# Shaping a nanobody against a DUF1805 protein

The target is a DUF1805 domain-containing protein from Desulfurococcaceae.

Target sequence: MESSELVRVKKIVVGGKTLTGIEVSLPNSPPAVILIGEKGFAMCGLLDIQAAERLGVAAVKVSGVRSVEDMLGKEISDATVKAREQGLLKGVKLVEVVDKL

Starting nanobody, numbered sequentially along its chain: EVQLVESGGGLVQPGGSLRLSCAASGFTFSDYYMSWVRQAPGKGLEWIGEIFTNGVVIYNPSLKSLVTISRDNSKNTLYLQMNSLRAEDTATYYCTANEEIYILNPEALKYWGQGTTVTVSS

Here is the predicted structure of the unmutated complex.
Amino acid sequence: MESSELVRVKKIVVGGKTLTGIEVSLPNSPPAVILIGEKGFAMCGLLDIQAAERLGVAAVKVSGVRSVEDMLGKEISDATVKAREQGLLKGVKLVEVVDKL
Amino acid sequence: EVQLVESGGGLVQPGGSLRLSCAASGFTFSDYYMSWVRQAPGKGLEWIGEIFTNGVVIYNPSLKSLVTISRDNSKNTLYLQMNSLRAEDTATYYCTANEEIYILNPEALKYWGQGTTVTVSS
Repeated sequence: MESSELVRVKKIVVGGKTLTGIEVSLPNSPPAVILIGEKGFAMCGLLDIQAAERLGVAAVKVSGVRSVEDMLGKEISDATVKAREQGLLKGVKLVEVVDKL
Repeated sequence: EVQLVESGGGLVQPGGSLRLSCAASGFTFSDYYMSWVRQAPGKGLEWIGEIFTNGVVIYNPSLKSLVTISRDNSKNTLYLQMNSLRAEDTATYYCTANEEIYILNPEALKYWGQGTTVTVSS
């Protein structure tokens, strides 16, 4: 039911690891989308990667996404220093390195 | 009741091509992630890949150049195209359906078909 589903939580299993995808419905906007791993996270274009950089956390941005599925299928558009050290590089399709989150 | 029925298996010569189909019923096909898994004789399960509800496909990196997964939501059918087949591709091929995304984790897949056997023999 679309009206009762403001927050959607999706489970992603990669090998023996479980990641959590979160979609938050927003008025007049694509949802906010976050994919949370053990060591870092991926954010949609609505979140502030410079803030993540200042905090020293492993974060990547994937722009233009409407869902966790969409995020997994698109390229990393930006990454914090910590994320790059973990192998999460700009220009790589997120799903190919999702086990590094 | 979820039902998955694979077809299109058989005997094929090395270098040949084969397209497997999986007919699905008992659920809203377009809402499910669909996967292919294979099991060679005497071997464990090998995850081939998964096609998402939005059409994004994720492949086992070791098989990426050998296979193509597609779906036709209007026919409730999942497909596996295999090209340049080798003897090592001899296996039973299974269709799976899941409500969640499973990458490289065939043991946790929820709904399974009976399998279709592909034999690659010269």

The verdicts on binding come from calculations on predicted structures, with nothing measured.

## The CDR3 and CDR2 loops

What happens when N105D turns an amide in the binder's CDR3 into an acid?

Prediction: The variant ranks about the same, and the starting sequence remains the working design. N105 rests against target V13 and G15 and hydrogen-bonds to the G15 backbone, whereas aspartate only grazes V13, G15 and G16. Losing those closer contacts costs surprisingly little.

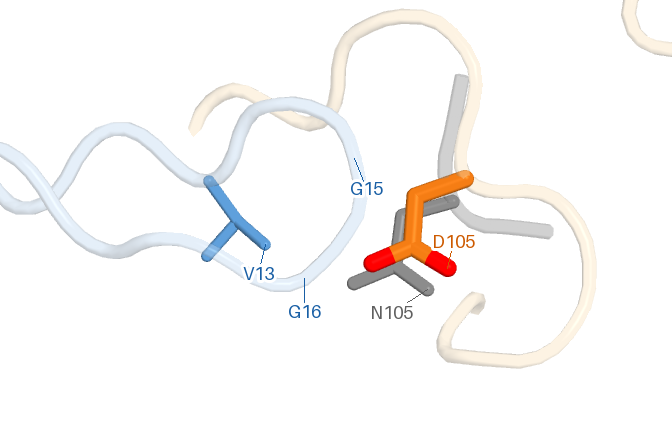
N105D is shown near target V13, G15 and G16, with the old side chain gray, the new one orange and target residues blue. The close-ups each come from a single predicted structure, whose polar contacts are dashed; only those that persist from model to model count as bonds in the text.

How does the binder respond to I101V, which takes one carbon from a CDR3 side chain?

Prediction: It is expected to bind more weakly, so I101 stays. Isoleucine lies against target I12 while its backbone hydrogen-bonds to that of V13, as neighboring β-strands do. The valine variant cannot be placed reliably. The longer side chain may supply packing that steadies this pairing.

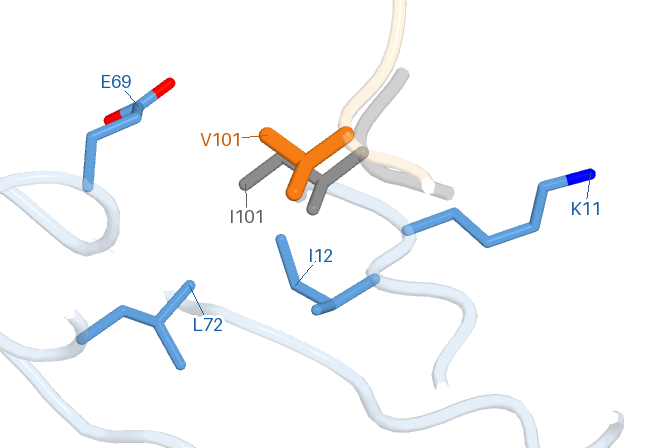
I101V is shown with target K11, I12, E69 and L72.

Over in CDR2, what comes of introducing a ring with N54H?

Prediction: The swap ranks worse and is dropped. N54 only brushes target S67, E69 and D70, and with histidine the modelled arrangement is uncertain. The ring may fit poorly here, but such light contacts do not establish a cause.

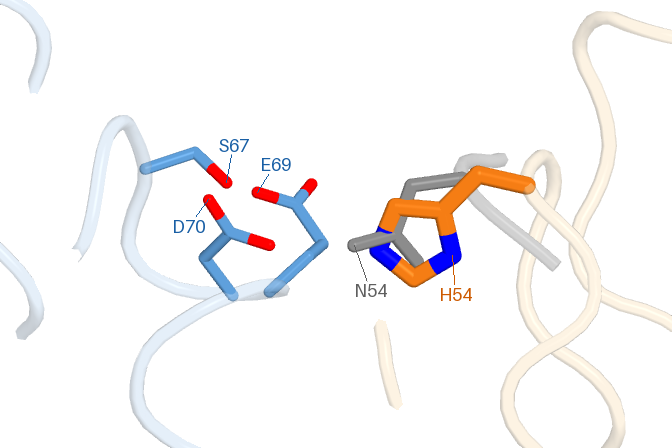
N54H appears beside target S67, E69 and D70.

Suppose I58M puts a longer, unbranched side chain into CDR2: what would you expect?

Prediction: The calculation disfavors it, and I58 is kept. Isoleucine sits against V95 in a target helix, while the methionine variant has no dependable placement. Both residues are hydrophobic, which suggests that length or flexibility matters at this site.

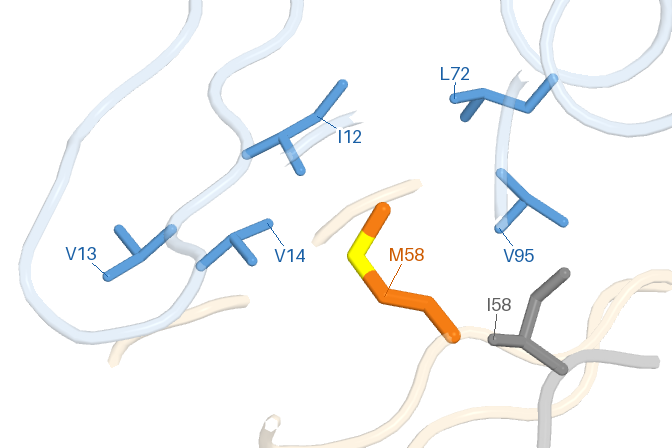
I58M is drawn among target I12, V13, V14, L72 and V95.

## CDR3 along the target strand

What does Y102I do by exchanging an aromatic ring for a branched aliphatic group?

Prediction: The variant is predicted to bind more tightly and becomes the working design. Tyrosine and isoleucine both meet target V13, and elsewhere binder N54 gains packing against target E69. Isoleucine branches at its β-carbon, right next to the backbone, a shape that favors extended strands. That may suit a residue whose neighbors both pair with the target's backbone.

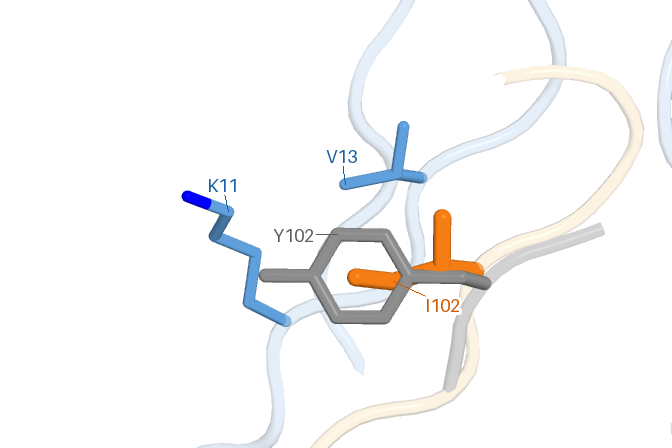
Y102I is shown with target K11 and V13.

What if L104G removes a CDR3 side chain altogether?

Prediction: The ranking is essentially unchanged, and the working design keeps L104. Leucine only skims target G15, and glycine makes no consistent contact. Binder I103 and N105 both lose their hydrogen bonds to G15, and N105 also loses its packing there. As with N105D, the contacts at this end of the strand seem to carry little weight.

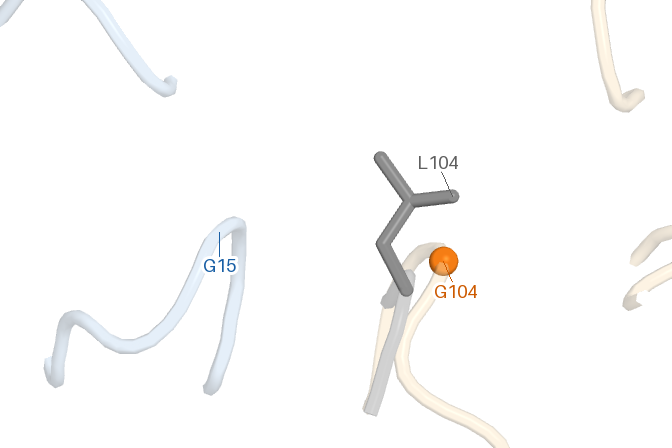
L104G appears next to target G15.

One position back, how does the larger side chain of I103Y fare?

Prediction: It comes out about level, so I103 stays. Isoleucine touches target V14 and forms backbone hydrogen bonds with V13 and G15. Tyrosine keeps the V13 and V14 contacts and reaches target V95 and E96, but gives up the G15 bond.

Elsewhere, binder N54 gains a hydrogen bond to target D70, and binder I101 gains a backbone bond with target K11 and packing against L72. Binder V56 loses touch with target G73. The gains and losses may simply cancel.

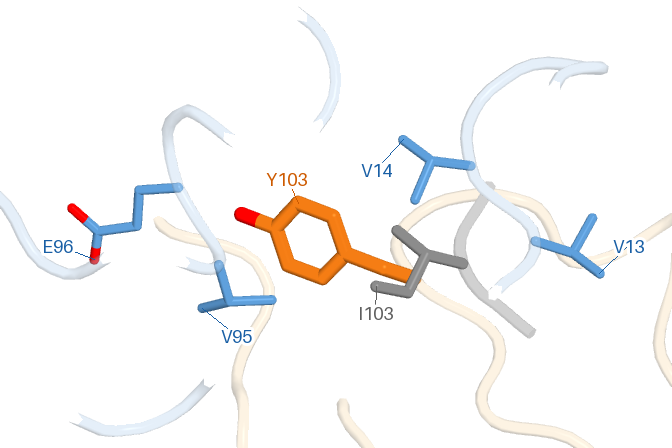
I103Y is drawn with target V13, V14, V95 and E96.

What follows when I102E places a negative charge in this stretch?

Prediction: The variant ranks far worse and is set aside. I102 lies against target V13, but with glutamate no trustworthy arrangement emerges. A likely reason is that valine offers a carboxylate nothing to replace the hydrogen bonds it makes with water.

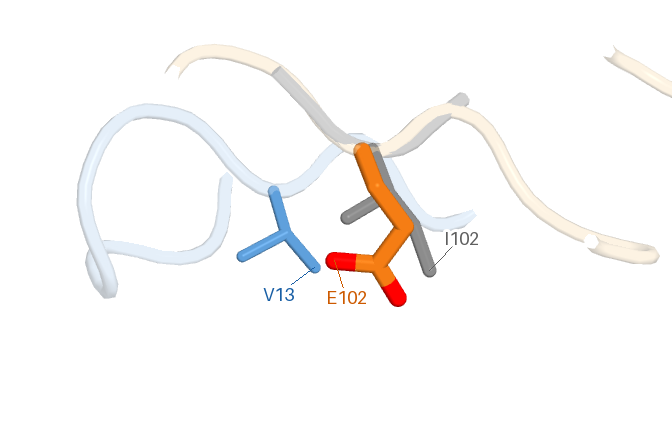
I102E is shown beside target V13.

## CDR1 and CDR2 at the target helices

How does Y33K, a positive charge in CDR1, affect the design?

Prediction: Modelled binding is much weaker, and Y33 is retained. Tyrosine both hydrogen-bonds to target E69 and rests against it. Lysine could in principle form a salt bridge with that glutamate, yet the variant cannot be positioned with confidence. The rigid ring and its precisely held hydroxyl may matter more than an opposite charge.

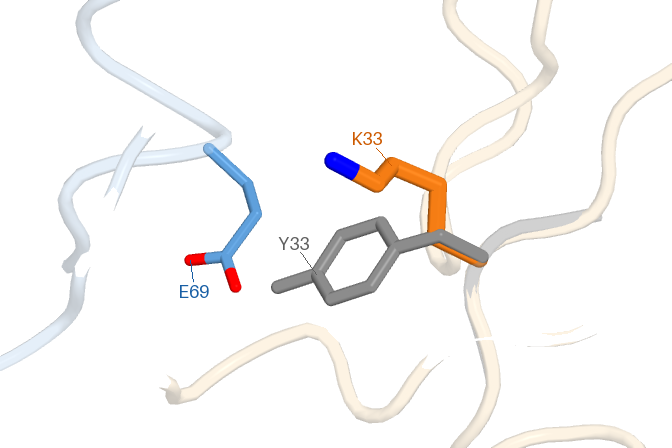
Y33K is shown with target E69, the variant laid onto the earlier design's pose.

And what about a positive charge in CDR2, through N54R?

Prediction: The calculation shows no clear preference, so N54 remains. In this working design, asparagine leans on target E69 and hydrogen-bonds to its backbone. Arginine finds no lasting partner despite the acids nearby. Meanwhile binder I101 gains contact with target E69, and binder V56 loses contact with target G73.

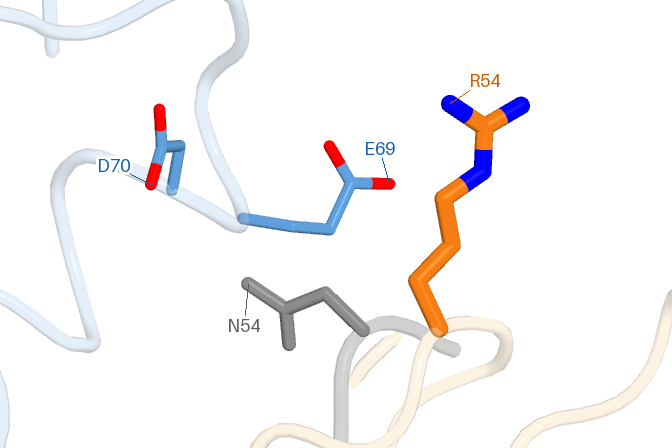
N54R appears with target E69 and D70.

What is the effect of V57T, which replaces a methyl group in CDR2 with a hydroxyl?

Prediction: The swap is favored and joins Y102I in the working design. Valine has no persistent contact with the target, while threonine lightly brushes target K93 and V95. A polar group on the same branched shape may suit the rim of the interface, although these faint contacts do not fully explain the gain.

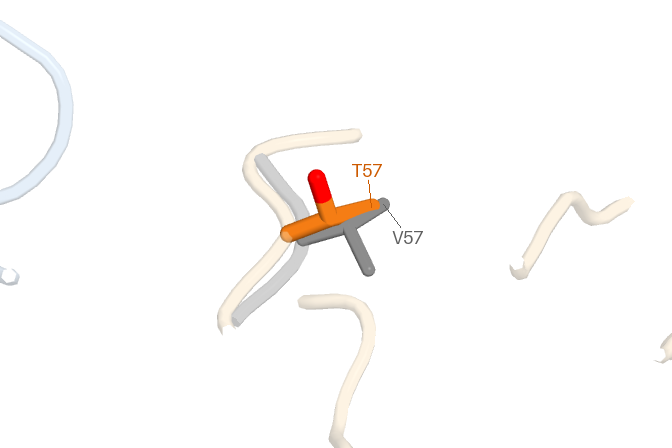
V57T is shown with no target residue close enough to be drawn.

At the same position, where does the aromatic swap T57F land?

Prediction: It ranks worse, and T57 is carried forward. Phenylalanine makes the same glancing contacts with target K93 and V95, so the contacts leave the difference unexplained. Perhaps the large hydrophobic ring finds little surface to cover.

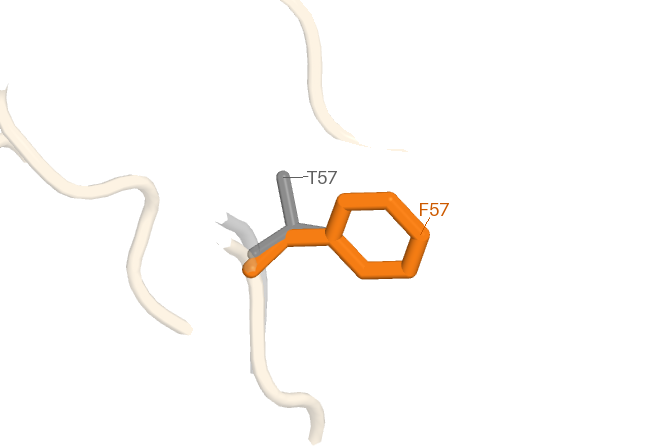
T57F is shown without target residues, as none lies close enough.

## The hydrophobic patch and its acidic border

Back in CDR3, what happens when I103L moves the branch point of a side chain?

Prediction: Binding is computed to be weaker, so I103 stays. Leucine preserves the packing against target V14 and the backbone bonds with V13 and G15, though binder N105 loses its contact with V13. Since tyrosine is tolerated at 103, a strict need for β-branching cannot be the reason. A subtler difference in fit is plausible.

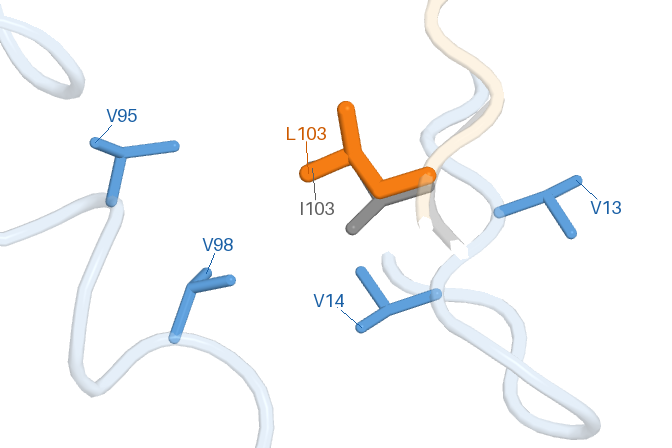
I103L is drawn among target V13, V14, V95 and V98.

How does N54I do, making this CDR2 position hydrophobic?

Prediction: It is disfavored and is not kept. Asparagine rests against target E69, and isoleucine against both E69 and D70. The broader contact may be a poor bargain, because it shields acidic residues from water without offering a hydrogen bond.

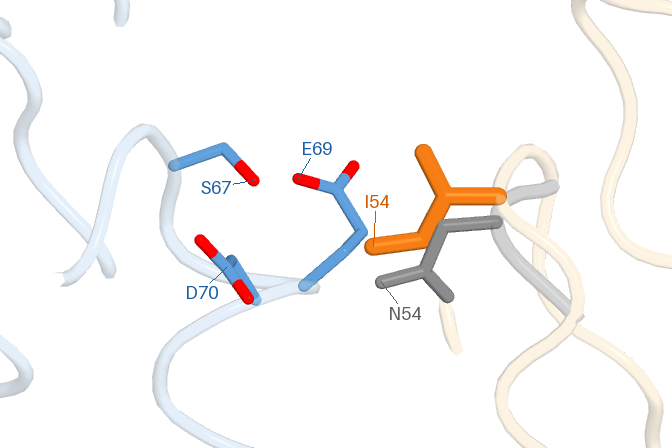
N54I appears beside target S67, E69 and D70.

What would you expect from F52D, which trades a CDR2 ring for a short acid?

Prediction: The variant ranks far worse, and F52 stays. Phenylalanine spans target E69, L72 and V95, whereas the aspartate variant has no reliable position. The swap probably does double damage, stripping hydrophobic cover from L72 and V95 and bringing a negative charge toward E69.

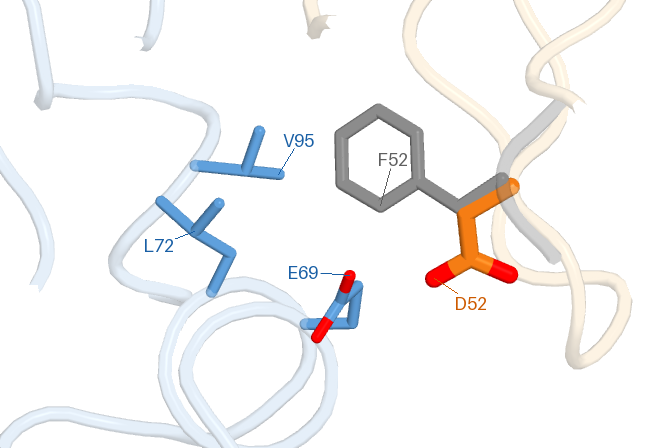
F52D is shown with target E69, L72 and V95, the variant laid onto the earlier design's pose.

In CDR1, what does Y33R bring with its flat, charged guanidinium group?

Prediction: The calculation strongly disfavors it, leaving Y33 in place. Tyrosine's hydrogen bond and packing with target E69 give way to an uncertain arrangement. Lysine and arginine agree, suggesting that positive charge cannot stand in for tyrosine here.

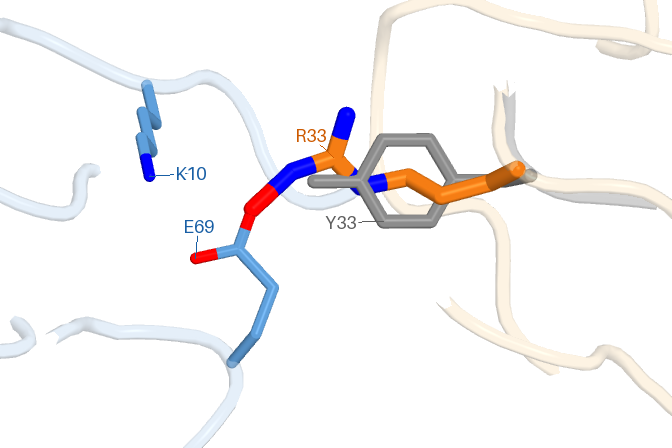
Y33R is drawn with target K10 and E69.

How does N54R fare now that the working design carries T57?

Prediction: This time it ranks worse, and N54 is kept. Asparagine's packing against target E69 is replaced by a slight touch on target S67. The contacts do not show why the outcome differs from the earlier trial, but in neither background does arginine form a salt bridge or improve the ranking.

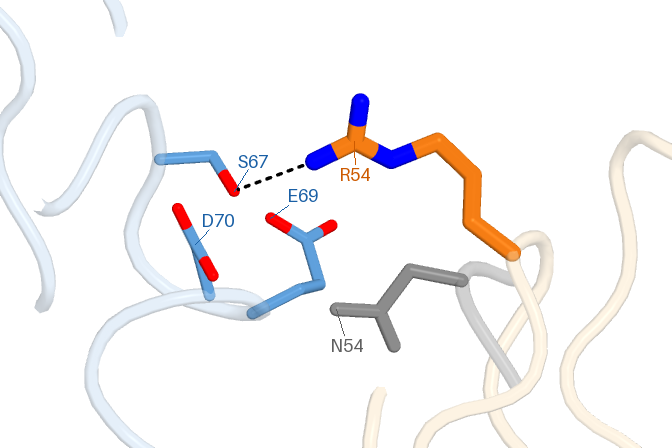
N54R is shown near target S67, E69 and D70.

What comes of shortening a CDR2 side chain with I58V?

Prediction: Tighter binding is expected, and V58 enters the working design. Valine meets target V95 just as isoleucine does, while binder N105 loses its packing against target V13, so the contacts alone do not account for the gain. Taken with I58M, the result suggests that a compact side chain fits this space more comfortably.

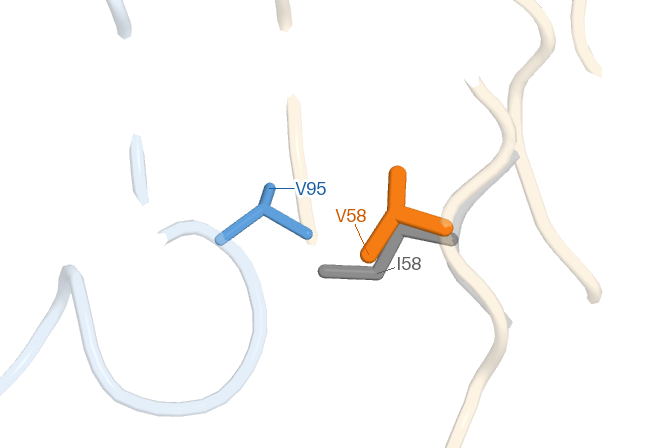
I58V appears next to target V95.

And in CDR3, how does I102L, a swap between isomers, compare?

Prediction: It ranks worse, so I102 remains. Both side chains lie against target V13, and no change in contacts separates them. Isoleucine is favored over tyrosine, glutamate and leucine here, a pattern consistent with a preference for a hydrophobic, β-branched residue.

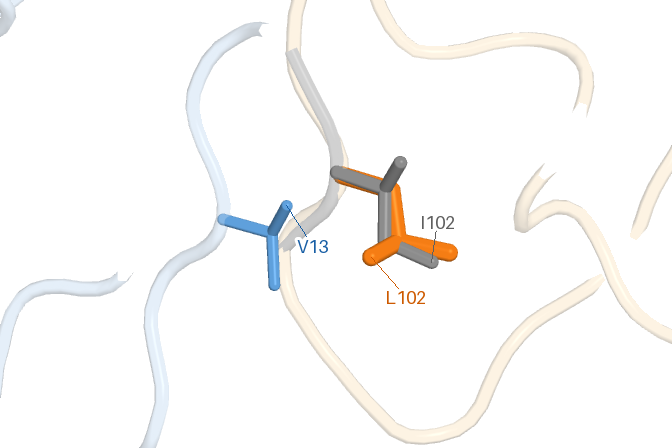
I102L is drawn beside target V13.

## The whole interface

The best design overall carries Y102I, V57T and I58V. It ranks far better than the start, and its interface is predicted with confidence.

Final sequence: EVQLVESGGGLVQPGGSLRLSCAASGFTFSDYYMSWVRQAPGKGLEWIGEIFTNGVTVYNPSLKSLVTISRDNSKNTLYLQMNSLRAEDTATYYCTANEEIIILNPEALKYWGQGTTVTVSS

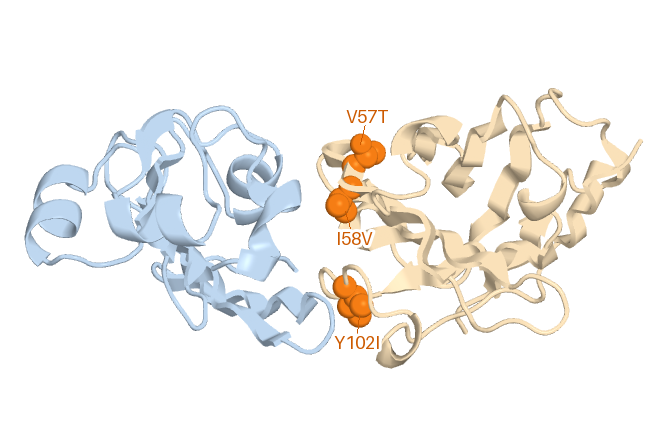
The final complex is shown with the target pale blue, the binder pale orange and the side chains that differ from the start as orange spheres.

So what does this target want from a binder? The predictions favor a CDR3 that runs along the target strand, with binder I101 and I103 supplying backbone hydrogen bonds. Isoleucines at 101, 102 and 103 cover target I12, V13 and V14 respectively. Tyrosine is tolerated at 103, as are the swaps tried at 104 and 105.

Against the helices, the predictions favor binder Y33 bonding to target E69 and binder F52 covering target E69 and L72. Nearby they prefer modest side chains: asparagine at 54, valine at 58 against target V95, and threonine at 57, which makes a backbone hydrogen bond to target K93 in the final model. Binder K64 also forms a salt bridge with target E96, though no trial tests its importance.

The swaps to avoid most are those that put a positive charge at binder position 33 or an acid at 52 or 102. Smaller predicted penalties come with extra bulk at 54, 57 or 58, valine at 101, and leucine at 102 or 103.